Designing a minibinder against an archaeal HEPN domain

This site posed a problem of mixed chemistry. On a helix and its neighbouring loops, aromatic and aliphatic side chains lay among lysines, arginines, acids and exposed backbone. A binder had to cover the greasy parts without stranding the polar groups beside them.

The target was a HEPN domain-containing protein from Archaeoglobaceae: MEKAKIWLERAKADLKSAEVLIEVVPADSVYHSQQAVEKAIKAALSVKGIEVKEHRVSGLFYDEFVVLFPELEEIYGIAVELEKHWLKSRYPIDYSRGVWDPLRAYSPKDAESFFEMAKTFVLTLEEFLVREFGLKVNMKGEF

The starting design was a 65-residue minibinder: MQELISATVAFFEELKDEVPGDDDLLLKMVTSKIRAAFEAEGIDTSDPEFDDVVALVHDFGLEQQ

A model of the two together, with the target as the first chain:
Amino acid sequence: MEKAKIWLERAKADLKSAEVLIEVVPADSVYHSQQAVEKAIKAALSVKGIEVKEHRVSGLFYDEFVVLFPELEEIYGIAVELEKHWLKSRYPIDYSRGVWDPLRAYSPKDAESFFEMAKTFVLTLEEFLVREFGLKVNMKGEF
Amino acid sequence: MQELISATVAFFEELKDEVPGDDDLLLKMVTSKIRAAFEAEGIDTSDPEFDDVVALVHDFGLEQQ
């Protein structure tokens, strides 16, 4: 499906941004890692004709894919972990004991770890969609 | 966005001790309080981003305990 291909291309663009930003702005790297995973899930959902506006898509990914294809269980954990960071990577949170400040909260080591998780997610899900749904992609296994 | 984040933190702190050990009920209570307060101010809460933000701030609150 053409829409799923477009979502995956956008996810891979986010992976490129995440990789470049690891040492420069770790919080922005984490944001792009989260966005890559979110968009890869939206690619998978679009293969089934499902369109959503949410940022928290891991539950729907579980219900629509992981339940039917248990091989995806490992990458489901990645989706759950990164989903938190849509908010935390971009917005300060003023709570009773202090302020969560995204620009101070993430080290380059954190960003690199999240990038590797996101890369694994996107490429594994792409390979799965190619194999199980016949999706056609330009840069299979690469970004 | 910051008003929603701040309100979620405030209601989480208010309610967190009323339902010890039941994070799902706490989230429902926090969401209900915020929705009522925002709708009383004339703010539309039907956008899916509203629920995303509330849930993620609530989860942050749990992590900080």
């Amino acid at each position: 499906m053409e829409k799923a291909k477009i979502w995956l291309e956008r996810a891979k663009a986010d992976l490129k941004s995440a990789e470049v930003l690891i040492e420069v702005v770790p919080a922005d790297s984490v944001y792009h890692s989260q966005q890559a995973v979110e968009k890869a899930i939206k690619a998978a959902l679009s293969v089934k004709g499902i369109e959503v506006k949410e940022h928290r898509v891991s539950g729907l990914f579980y219900d629509e894919f992981v339940v039917l294809f248990p091989e995806l269980e490992e990458i489901y954990g990645i989706a759950v972990e990164l989903e938190k960071h849509w908010l935390k990577s971009r917005y300060p949170i003023d709570y009773s004991r202090g302020v969560w400040d995204p620009l101070r909260a993430y080290s380059p080591k954190d960003a690199e770890s999240f990038f590797e998780m996101a890369k694994t997610f996107v490429l594994t899900l792409e390979e799965f969609l190619v194999r199980e749904f016949g999706l056609k992609v330009n840069m299979k296994g690469e970004f | 966005m910051q008003e929603l984040i701040s309100a979620t933190v405030a209601f989480f702190e208010e309610l967190k001790d009323e339902v010890p050990g039941d994070d799902d009920l706490l989230l429902k209570m926090v969401t209900s309080k915020i929705r009522a307060a925002f709708e009383a101010e004339g703010i539309d809460t039907s956008d899916p981003e509203f629920d995303d933000v509330v849930a993620l701030v609530h989860d942050f609150g749990l992590e900080q305990q």

Every structure and every verdict on binding here came from computation, with no experiment behind it.

The binder began with its first helix against the target's L87 and the loop from Y91 to Y95. Its third helix ran from the target's E54, H55 and R56, past W86 and L87, to K84, K88 and W100. All mutations were made in the binder, and each round was compared with the parent sequence, the best design up to that point.

Round 1. The opening pair was I5L+D52Y, that is, I5->L + D52->Y. In the first helix, I5 had packed against the target's L87, Y91 and I93. In the third, D52 had lain against target E54, H55 and R56, hydrogen bonding to the H55 backbone. The variant ranked far worse, and no reliable pose emerged. Tyrosine may have been too large for the aspartate's polar niche, or leucine may have fitted its patch poorly; the pair could not separate these explanations.

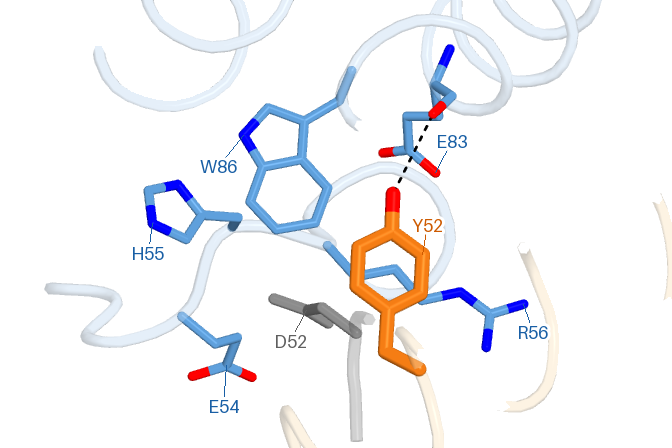
D52->Y near target E54, H55, R56 and W86, with the old side chain in gray, the new one in orange and target residues in blue. In every panel, a dashed line is a polar contact in that particular model; the text follows the consensus of the predictions, so the two can differ.

Round 2. Next came E49->K + V53->H, both in the third helix. E49 had rested on the target's W86, and V53 on both W86 and L87. Together they were expected to hurt binding. The lysine now lay against target K53, while the histidine kept W86 but lost L87. Binder M1 picked up a contact with W86, and binder D52 came close to the target's like-charged E54. Poorer hydrophobic cover and these like-charge pairings were plausible costs.

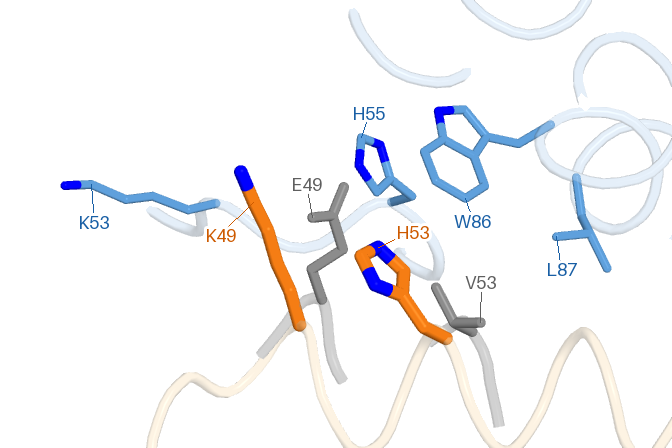
E49->K + V53->H with target K53, H55, W86 and L87.

Round 3. Q2->M replaced a first-helix glutamine that had touched the target's P92 and hydrogen bonded to its backbone. This design ranked worse than the parent sequence. Methionine packed against target Y91 and P92 but could not supply the hydrogen bond, and farther away binder E63 lost its salt bridge to target K84. The extra packing apparently did not repay the polar losses.

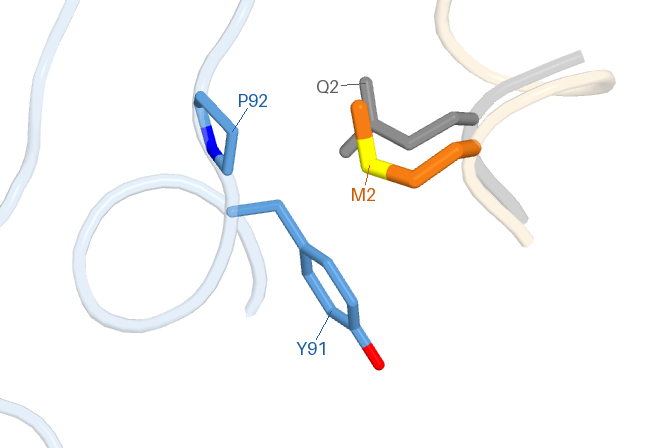
Q2->M beside target Y91 and P92.

Round 4. P48->R + E63->F altered both ends of the third helix. P48 had only grazed the target's E54, whereas E63 had formed salt bridges with target K84 and K88. The predicted result was a greatly destabilized complex, with no dependable placement of the binder. Phenylalanine offered those lysines no countercharge, a likely cost, though the arginine may also have contributed.

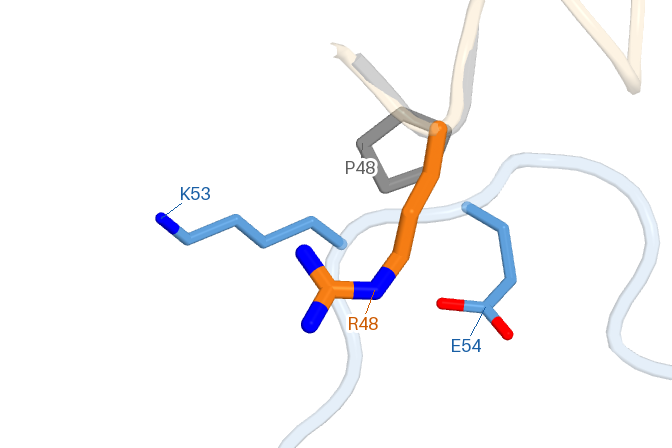
P48->R near target K53 and E54.

Round 5. E63->Q changed only the glutamate that had paired with the target's K84 and K88. It ranked far worse, and its pose was too uncertain to interpret. Glutamine has nearly the same size as glutamate and can still form hydrogen bonds, so the result pointed to the negative charge itself as the useful feature.

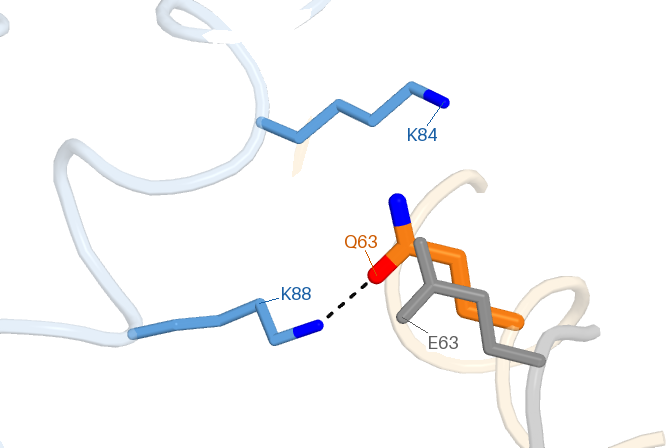
E63->Q with target K84 and K88.

Round 6. In P48->E + E49->F, the outgoing proline had been at the fringe of target E54, and the outgoing glutamate had leaned on target W86. The pair was expected to hurt badly and gave no trustworthy pose. An aromatic ring beside tryptophan can be attractive, but it may not have fitted here. Alternatively, the new acid may have repelled E54, or losing proline may have disturbed the start of the helix.

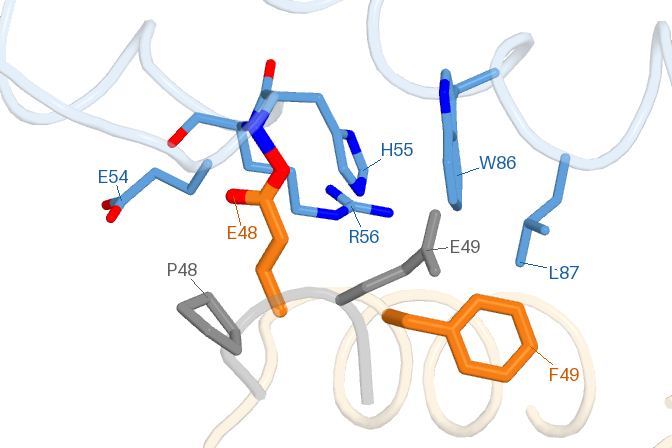
P48->E + E49->F near target E54, H55, R56, W86 and L87.

Round 7. Q2->H + L56->Q touched both binding helices. Q2 had bonded to the target's P92 backbone, and L56 had packed among target R56, W86 and L87. The ranking fell steeply, and the binder could not be placed with confidence. Histidine may have missed the backbone bond, or glutamine may have fitted awkwardly in the leucine's space. Neither mutation could be blamed individually.

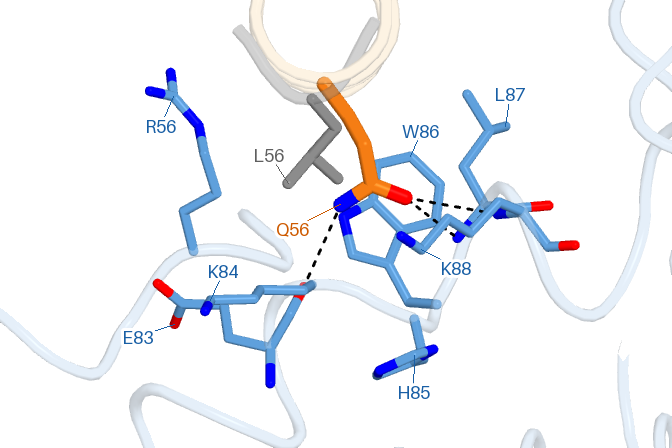
L56->Q among target R56, K84, W86 and L87.

Round 8. L56->S + D59->E changed two positions about a turn apart in the third helix. L56 had been in contact with target R56, W86 and L87, while D59 had had no steady partner. This pair was predicted to stabilize the complex, and it became the parent sequence. Serine hydrogen bonded to the target's R56 and W86 while still touching L87. The longer glutamate formed a salt bridge with R56 and lay against target K84. Binder D52 gained a bond to the target's R56 backbone and a contact with W86, although binder V57 lost L87 and binder E63 lost its bridge to K84. The richer polar network around the arginine probably outweighed those losses, but the credit belonged to the pair.

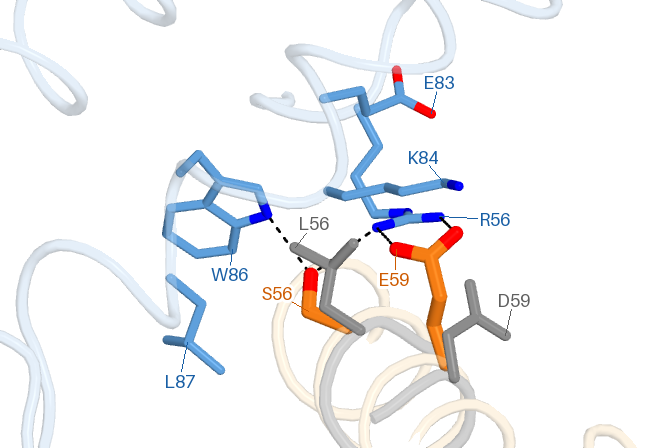
L56->S + D59->E with target R56, K84, W86 and L87.

Round 9. G61->L added bulk at a third-helix position that had made no lasting contact with the target. The design ranked far below its parent and yielded no credible pose. Interface contacts did not explain this; perhaps leucine disrupted the binder's own packing.

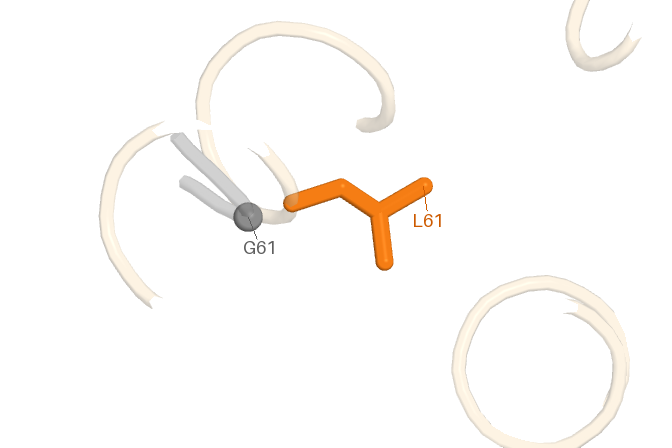
G61->L, with no target residue close enough to be drawn.

Round 10. E63->N removed an acid that, in the current parent sequence, bridged only to the target's K88. A large loss of binding was predicted. Asparagine merely brushed target K84, and binder D52 lost its bond to the target's R56 backbone. As with glutamine, a neutral amide seemed unable to stand in for the charge.

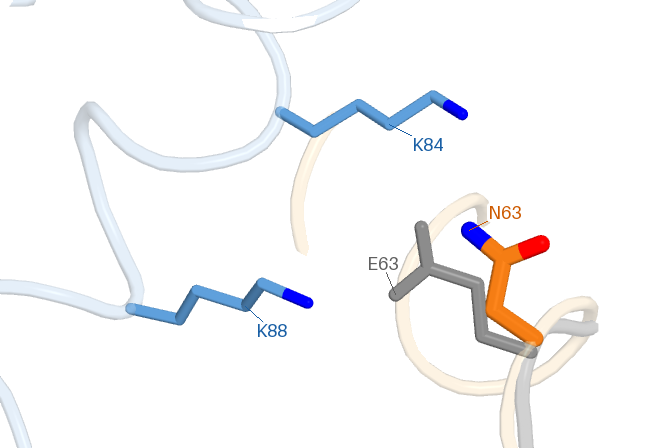
E63->N with target K84 and K88.

Round 11. D52->I replaced an aspartate that by then touched target E54, H55, R56 and W86 and bonded to the backbone of both H55 and R56. It was predicted to destabilize the complex severely, leaving no convincing pose. An isoleucine side chain cannot accept hydrogen bonds and would probably leave that backbone unsatisfied. This also fitted the earlier result with tyrosine.

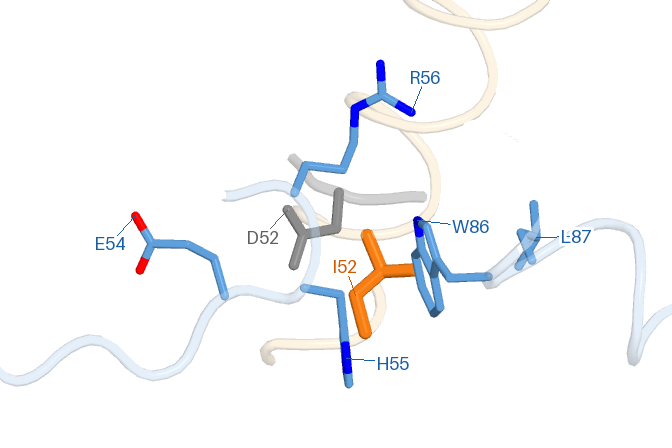
D52->I, laid onto the parent's pose, with target E54, H55, R56 and W86.

Round 12. F60->R exchanged a third-helix ring that had nestled against the target's I93, Y95 and W100. This variant ranked much worse, with no well-defined complex. Arginine would have put a charge into a hydrophobic cluster, and a positive one near target K88, both plausible penalties.

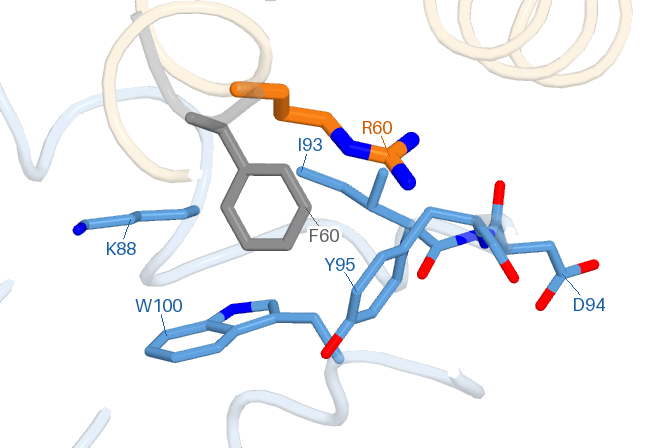
F60->R, laid onto the parent's pose, with target K88, I93, Y95 and W100.

Round 13. F60->V put a small hydrophobic residue in place of the same ring, against target I93, Y95 and W100. It was expected to hurt greatly, and the pose was again unresolved. Greasiness alone was apparently insufficient. Taken with arginine, valine suggested that the cluster needed the reach and flat surface of the ring.

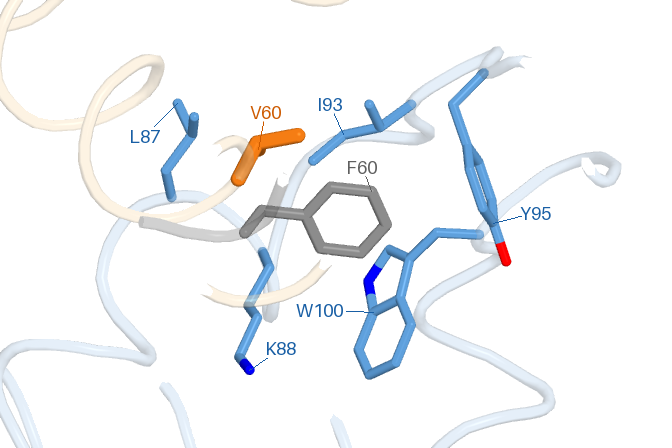
F60->V, laid onto the parent's pose, with target L87, I93, Y95 and W100.

Round 14. D22->N neutralized a binder loop residue that had had no regular contact with the target. The ranking was essentially unchanged, and the parent sequence was kept. Asparagine found no partner either, so this charge seemed to matter little to the interface.

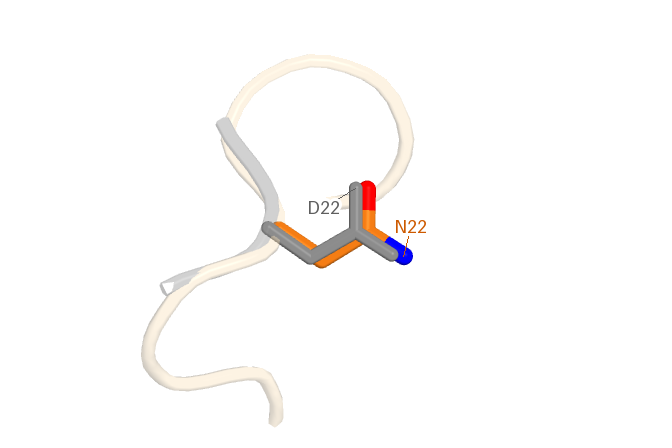
D22->N, with no target residue near enough to be drawn.

Round 15. E13->K reversed the charge of a first-helix residue that had hydrogen bonded to the target's S96. The mutation was predicted to destabilize the complex strongly, and no reliable arrangement was found. Lysine could not accept a hydrogen bond as glutamate could, and its charge may have been unwelcome near target R97.

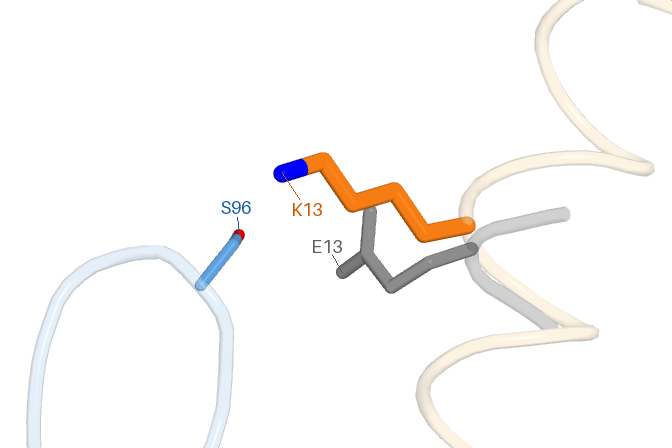
E13->K, laid onto the parent's pose, with target S96.

Round 16. V9->Y enlarged a first-helix residue that had packed against the target's Y95. It ranked better and was carried forward. Tyrosine kept the Y95 contact and hydrogen bonded to both the backbone and the side chain of target S96. Binder E13 gave up its own bond to S96, and binder Q64 lost one to Y95. The gain probably came from a single side chain providing both packing and polar contacts.

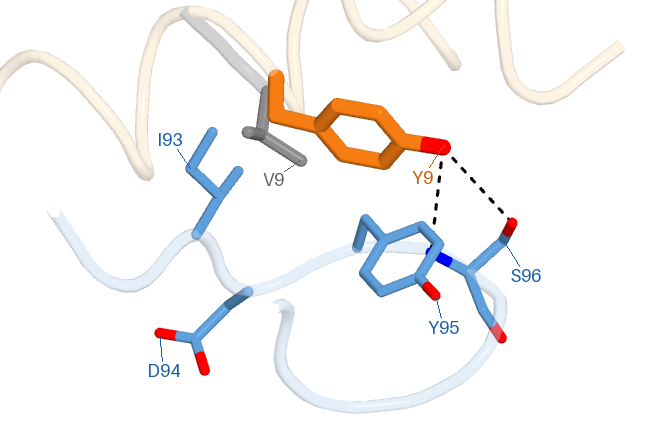
V9->Y with target I93, D94, Y95 and S96.

The best design overall carried V9->Y + L56->S + D59->E. It ranked far better than the start, and its interface was predicted with confidence.

Its sequence was: MQELISATYAFFEELKDEVPGDDDLLLKMVTSKIRAAFEAEGIDTSDPEFDDVVASVHEFGLEQQ

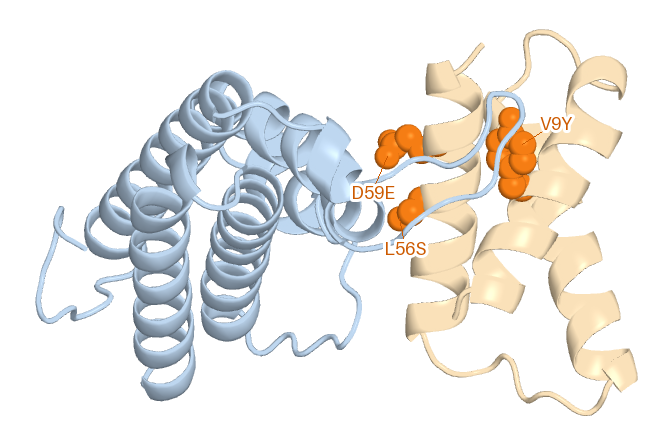
The final complex, with the target in pale blue, the binder in pale orange and the side chains that differ from the start as orange spheres.

What did this target want from a binder? The predictions favored a polar network around the target's H55 and R56, with aspartate at binder position 52 meeting the backbone, and serine at 56 and glutamate at 59 together engaging the arginine. They favored an acid at 63, facing target K88, and phenylalanine at 60, against target I93, Y95 and W100. In the first helix, they preferred tyrosine at 9 for target Y95 and S96, glutamine at 2 for the P92 backbone, and glutamate over lysine at 13. Binder I5 and V53 covered the hydrophobic patch around target L87, though neither was mutated alone.

The changes to avoid, on these predictions, were neutralizing position 63, shrinking or charging the ring at 60, replacing the backbone-binding residues at 2 and 52 with hydrophobic ones, and putting bulk at 61, even though that position made no steady contact with the target.